# Binder variants against an Alistipes spondin domain-containing protein

The target is a spondin domain-containing protein from Alistipes.

Target sequence: MKRLLTTFAFALAALCISACDSRRQPLFTANPLGAGPVLLTMSAAQIPASHPGLYDTFTTDRTPAGETVLRFTLAGEPVMEARAYGDEIESIEIFGPGVGSTDGIAPGTDVNHLFENGGISQTDNDGRLVITLNGMTYRVSGLGEEGRKKLGKAHAGGVTPRISPQDFDPGAKVTSILIN

Starting binder sequence: MIIYVLDVDGQYYEITITADGNTLTITAKPIEEPDPGVTVYTEEESVAIKIQAYLDFIEELDQ

The two are predicted to dock like this:
Amino acid sequence: MKRLLTTFAFALAALCISACDSRRQPLFTANPLGAGPVLLTMSAAQIPASHPGLYDTFTTDRTPAGETVLRFTLAGEPVMEARAYGDEIESIEIFGPGVGSTDGIAPGTDVNHLFENGGISQTDNDGRLVITLNGMTYRVSGLGEEGRKKLGKAHAGGVTPRISPQDFDPGAKVTSILIN
Amino acid sequence: MIIYVLDVDGQYYEITITADGNTLTITAKPIEEPDPGVTVYTEEESVAIKIQAYLDFIEELDQ
Repeated sequence: MKRLLTTFAFALAALCISACDSRRQPLFTANPLGAGPVLLTMSAAQIPASHPGLYDTFTTDRTPAGETVLRFTLAGEPVMEARAYGDEIESIEIFGPGVGSTDGIAPGTDVNHLFENGGISQTDNDGRLVITLNGMTYRVSGLGEEGRKKLGKAHAGGVTPRISPQDFDPGAKVTSILIN
Repeated sequence: MIIYVLDVDGQYYEITITADGNTLTITAKPIEEPDPGVTVYTEEESVAIKIQAYLDFIEELDQ
């Protein structure tokens, strides 16, 4: 009994060390063309065959507009989403652990890291904030009330939003990587 | 439908493939070794099954 518990304790310690390292060393790298086995222009049918090894649930939906949405979930949390109109993947969004950009930015990265490295605020077609850096696009959380006012005015005016780090709540993070 | 898969690390999975309206869902659940006599696929074989399930789902939607 005690010897078995000691053996499990050593194994659990090793797993904990590995888990900490996995957050800092993503399994796949995101770039402007895709993330691991999921690539822009890839046939959507090939997505089920190209499992990234990071999910327990794959779901495919067809929207009323005819868009095919492919979702990867781990323990109820989104990991990745791909979208196709017709047969080919046109966009990929990464939400979960194990995938970071070539700049080492991943979901959970502090928003300040983007600004410190020259990230540029932009508004997407839906009026949502994105930050671009080195050809990659990131969605973020934690924009405060004044930042949301700036964003709305910029979107309505068709101009680049002037968002700064001070417009975010403390602990604001990258929520996803967008590839399109 | 339900299939059973053994991965390269020796972990068994129960794979559930369900089509419901406009949604195809494939879920992998880790399990202990299934009963004798049950067909167990390799990861590569399961990939072919998943691709065919996707193609069947898309074809059904387009009818």

All structures and binding outcomes here come from computational predictions of each variant's interface, not from measurements.

1. Q: Binder helix residue Lys50 grazes target Pro48, while the binder's Asp56 has no steady contact. What are K50F and D56E predicted to do to the interaction? A: They loosen it, so the starting design remains the incumbent. Phe50 rests against target Pro48 and Ala49, but binder Tyr54 and Ile51 lose those respective partners. The new ring may displace useful packing, despite contacts gained with target Pro52 and Tyr55.

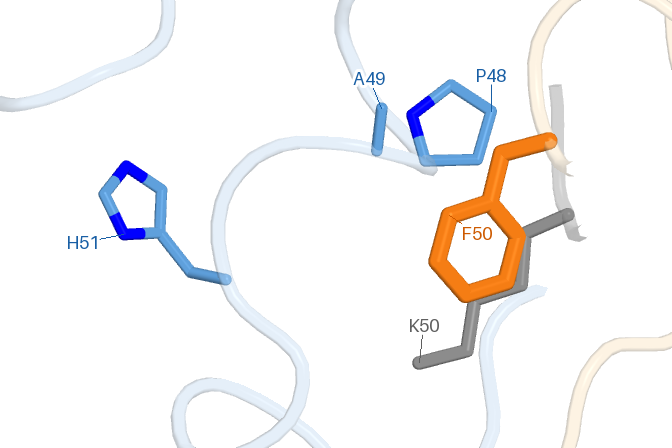
K50F beside target Pro48, Ala49 and His51, with the old side chain gray, the new one orange and target residues blue. Here and below, any dashes link polar atoms that lie close in one sampled model; only those that persist from model to model count as bonds in the text.

2. Q: Binder loop residue Asn22 shares a backbone hydrogen bond with target Arg62, and helix residues Val47 and Leu55 touch target Ala49 and Ala45. True or false: N22Q, V47M and L55E weaken predicted binding. A: False; it improves, and this variant becomes the incumbent. Gln22 loses the hydrogen bond, while Met47 and Glu55 keep their partners. Binder Leu24, Thr27 and Ile51 gain contact with target Thr60, Thr57 and Ala45, respectively. The fit may be closer, but no single change can take the credit.

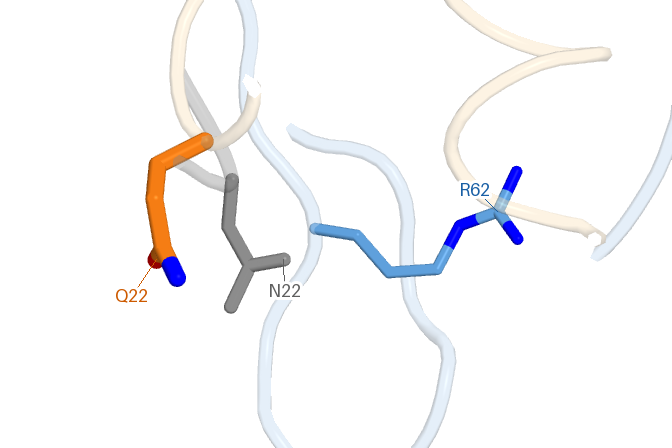
N22Q beside target Arg62.

3. Q: Binder loop residue Thr23 only brushes target Thr59, Thr60 and Asp61. Could T23Y cost the binder some grip? A: No, the predicted grip stays about the same, and the incumbent stands. Tyr23 leans on target Asp61 while binder Thr25 loses target Thr59, perhaps an even trade.

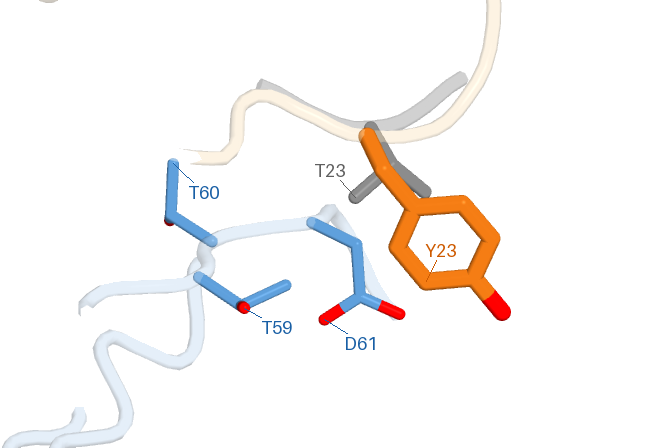
T23Y with target Thr59, Thr60 and Asp61.

4. Q: Binder helix residue Tyr54 nestles among target Ala44, Ala45, Pro48, Thr60 and Leu70. Is the Y54R variant worse at binding than the incumbent? A: Yes, it is predicted to be far worse and is dropped. No reliable bound arrangement emerges, so its contacts are unknown. This largely nonpolar patch probably suits an aromatic ring much better than a flexible, charged side chain.

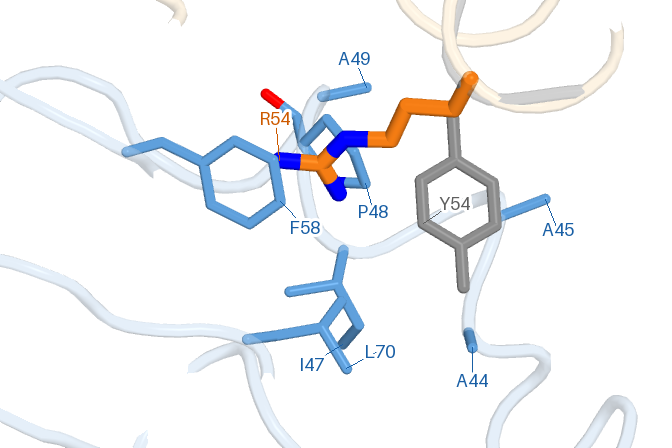
Y54R laid onto the earlier design's pose, among target residues including Ala44, Ala45, Pro48 and Leu70.

5. Q: Gln11, on the binder's second strand, makes no lasting target contact. What does Q11H do to the interaction? A: Nothing notable; the modelled interaction holds, and the incumbent stays. His11 also lacks a steady partner, which likely explains the indifference.

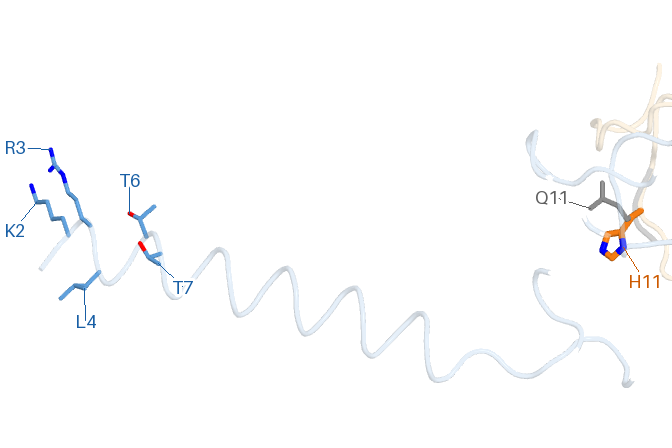
Q11H with target Lys2, Arg3, Leu4, Thr6 and Thr7.

6. Q: Leu24, on the binder's third strand, touches target Thr60 and pairs with its backbone, while binder Met47 meets target Ala49. True or false: with L24Y and M47A, the binder falls behind the incumbent. A: True; predicted binding is far weaker, and the pair is set aside. Tyr24 keeps its hold on Thr60 and reaches target Pro48 and Phe58, and Ala47 still meets Ala49. However, binder Thr27, Tyr54 and Phe57 lose target Thr57, Leu70 and Thr60, respectively. The larger ring may crowd its neighbors.

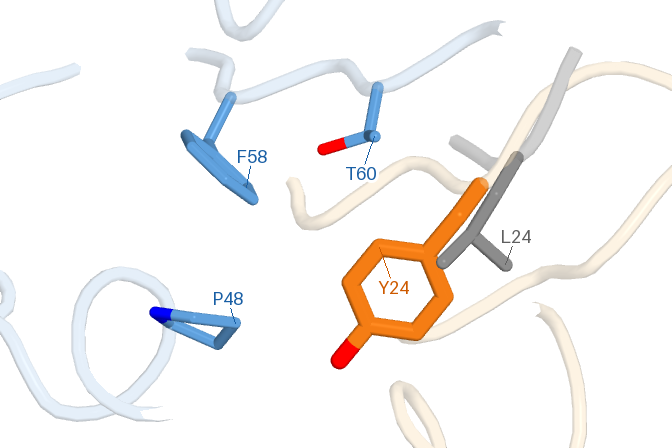
L24Y with target Pro48, Phe58 and Thr60.

7. Q: Binder Gln22 skims target residues Thr60 to Arg62, Leu24 lies against target Thr60, and helix residue Ile58 grazes target Arg62 and Thr68. Could Q22N, L24E and I58V cost some grip? A: Yes, the computed grip loosens, and the incumbent stays. Asn22 regains its backbone bond to Arg62, which Val58 only brushes. Glu24 keeps the backbone bond to Thr60 but loses the packing, and the binder's helix sheds some contact. A charge may suit position 24 poorly, though that change is not isolated.

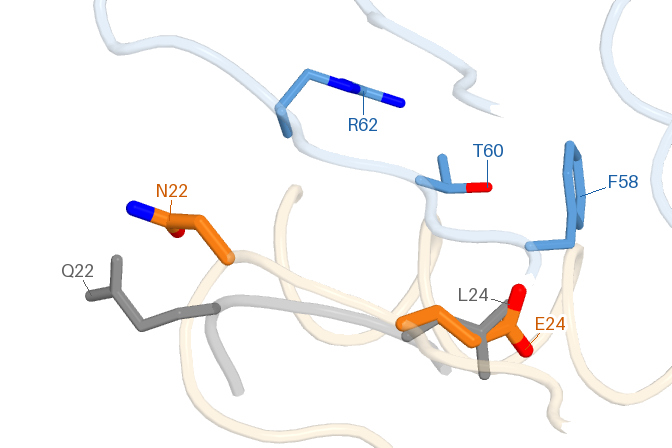
L24E and Q22N with target Phe58, Thr60 and Arg62.

8. Q: Binder Met47 sits against target Ala49. Is the variant with M47A alone worse at binding than the incumbent? A: No, it is predicted to be better and becomes the incumbent. Ala47 touches the same partner, so the contacts do not explain the gain; a methyl group may simply fit more easily. This also points to L24Y as the likely problem in variant 6.

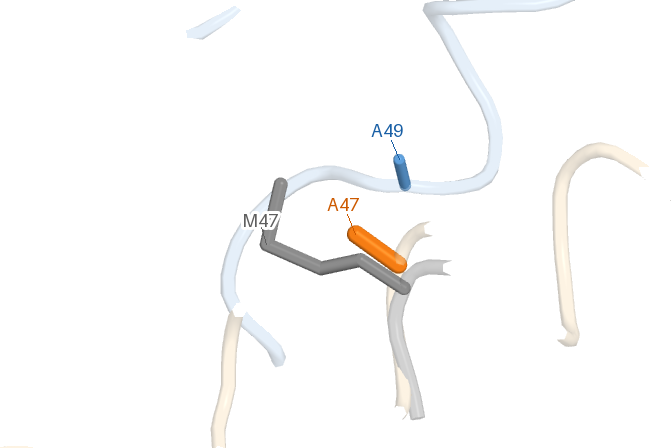
M47A beside target Ala49.

9. Q: Binder Ile58 makes only glancing contact with target Arg62 and Thr68. What does I58R do to the interaction? A: It loosens the predicted interaction and is not kept. Arg58 forms a salt bridge with target Asp87 but lies close to target Arg62, and binder Tyr54 loses target Leu70. Repulsion between the arginines and lost packing plausibly outweigh the bridge.

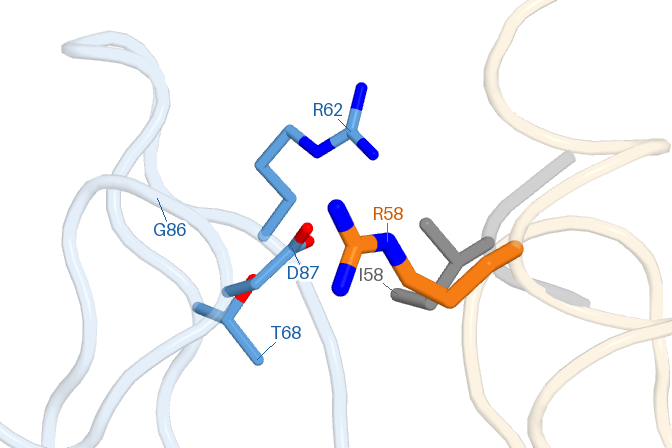
I58R with target Arg62, Thr68, Gly86 and Asp87.

10. Q: On the binder's helix, Tyr54 covers the patch around target Ala45 and Pro48, and Phe57 rests on target Thr60. True or false: Y54M and F57N weaken binding. A: True; it is predicted to be much weaker, so the incumbent stands. Met54 retains most of the patch but misses Pro48, while Asn57 hydrogen-bonds to Thr60. Binder Leu24 and Thr27 also lose packing. The aromatic rings probably supply broad surfaces that these replacements cannot, though their separate shares are unknown.

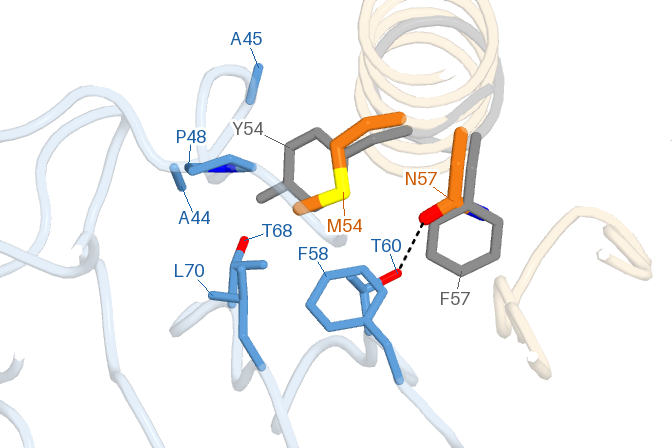
Y54M and F57N among target residues including Ala44, Ala45, Pro48, Thr60 and Leu70.

11. Q: On the binder's third strand, Thr27 touches target Thr57, and Ala28 pairs with the backbone of target Asp56. Could T27V and A28N cost some grip? A: No, the predicted grip tightens, making this variant the incumbent. Val27 hardly meets the target. Asn28 keeps the pairing, lies against target Pro52 and Tyr55, and hydrogen-bonds to their backbones. Binder Glu43 also reaches Pro52, and binder Lys50 hydrogen-bonds to Tyr55. An amide may suit this target loop's available backbone groups, although the changes arrive together.

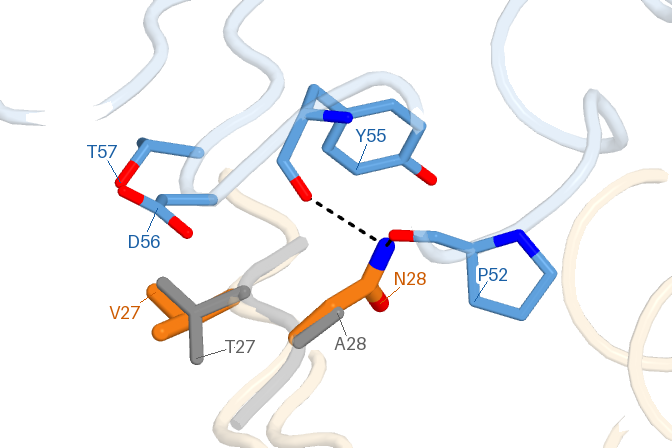
A28N and T27V with target Pro52, Tyr55, Asp56 and Thr57.

12. Q: Binder Leu6, on the first strand, and Pro36, in a loop, lack steady target contacts, while Val27 skims target Asp56 and Thr57. Is the variant with L6V, V27T and P36E worse at binding? A: No, it is computed to be about equivalent, and the incumbent remains. The new residues engage no more than the old, while contacts with target His51 and Pro52 pass from binder Asp7 and Glu43 to Val8. Tolerance of Thr27 suggests that Asn28 matters more in variant 11.

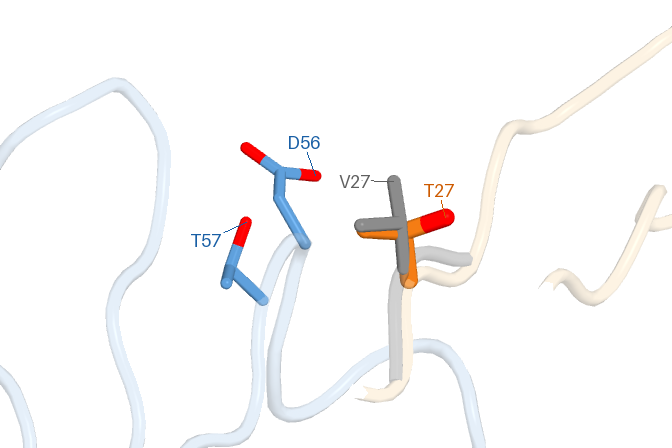
V27T beside target Asp56 and Thr57.

13. Q: Binder strand residue Ile26 presses against target Tyr55 and Phe58 and pairs with the latter's backbone, while Ala47 meets target Ala49. What do I26N and A47S do to the interaction? A: They loosen it greatly in the prediction and are discarded. Asn26 keeps Phe58 but loses Tyr55, Ser47 has no steady partner, and the binder shifts, shedding other contacts. Polar groups probably fit these nonpolar contacts poorly.

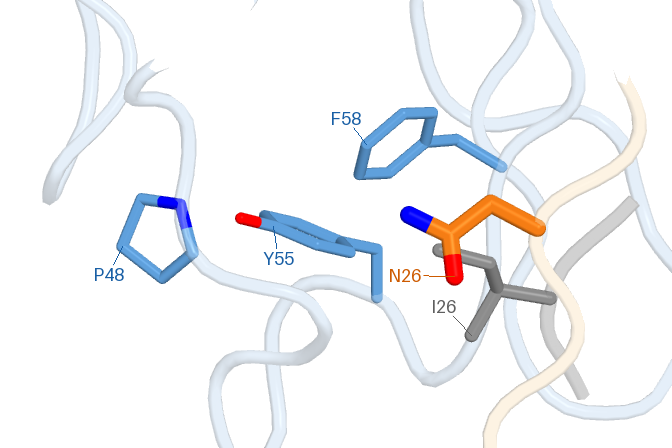
I26N with target Pro48, Tyr55 and Phe58.

14. Q: The incumbent's Ile26 lies against target Tyr55 and Phe58. True or false: with I26G, the binder no longer binds as well. A: True; predicted binding weakens, and Ile26 stays. Gly26 preserves the backbone bond but loses the packing with both aromatic residues. Although binder Leu24 now reaches Phe58, position 26 appears to need its own nonpolar side chain. Glycine may also make the strand less stable.

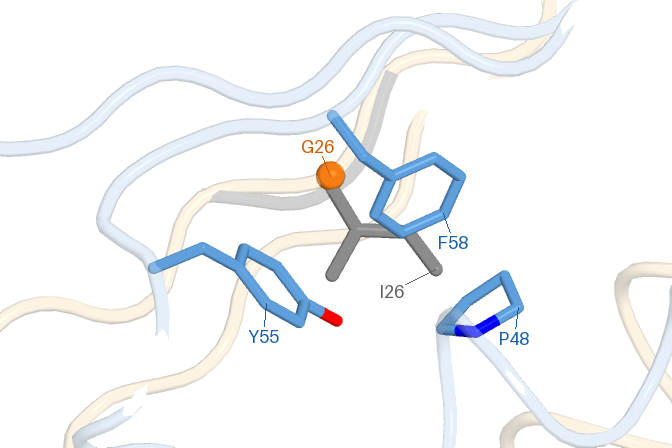
I26G with target Pro48, Tyr55 and Phe58.

15. Q: Leu61, near the end of the binder's helix, rests against target Arg62. Could L61A cost some grip? A: Yes, the modelled grip loosens, and the incumbent holds. Ala61 still touches Arg62 and contacts appear elsewhere, so the loss has no obvious explanation in the contacts. Leucine may cover more of the arginine's hydrocarbon stem.

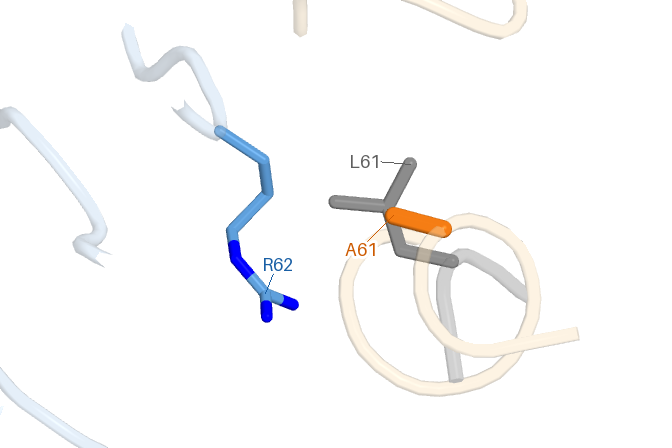
L61A beside target Arg62.

The best design overall is variant 11, which differs from the start by N22Q, T27V, A28N, V47A and L55E. It is predicted to bind far better than the start, with a confidently modelled interface.

Final binder sequence: MIIYVLDVDGQYYEITITADGQTLTIVNKPIEEPDPGVTVYTEEESAAIKIQAYEDFIEELDQ

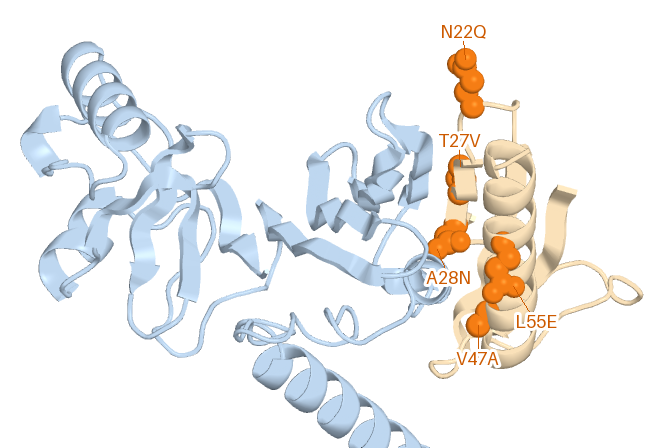
The final complex, with the target pale blue, the binder pale orange and side chains that differ from the start as orange spheres.

The predictions favor a binder that holds this target with both a strand and a helix. Strand positions 24, 26 and 28 pair with the backbones of target Thr60, Phe58 and Asp56. Medium-sized nonpolar side chains suit 24 and 26, and asparagine at 28 appears to suit the target loop at Pro52 and Tyr55.

On the binder's helix, the predictions favor a small alanine at 47 facing target Ala49, tyrosine at 54 on the nonpolar patch, probably phenylalanine at 57 over target Thr60, and leucine at 61 against target Arg62, which also forms a salt bridge with binder Asp62. They disfavor arginine at binder positions 54 and 58, and trimming the side chains at 26 and 61. Less certainly, because the changes come in groups, they also argue against bulky rings at 24 and 50, a charge at 24, and polar replacements at 26, 47 and 57.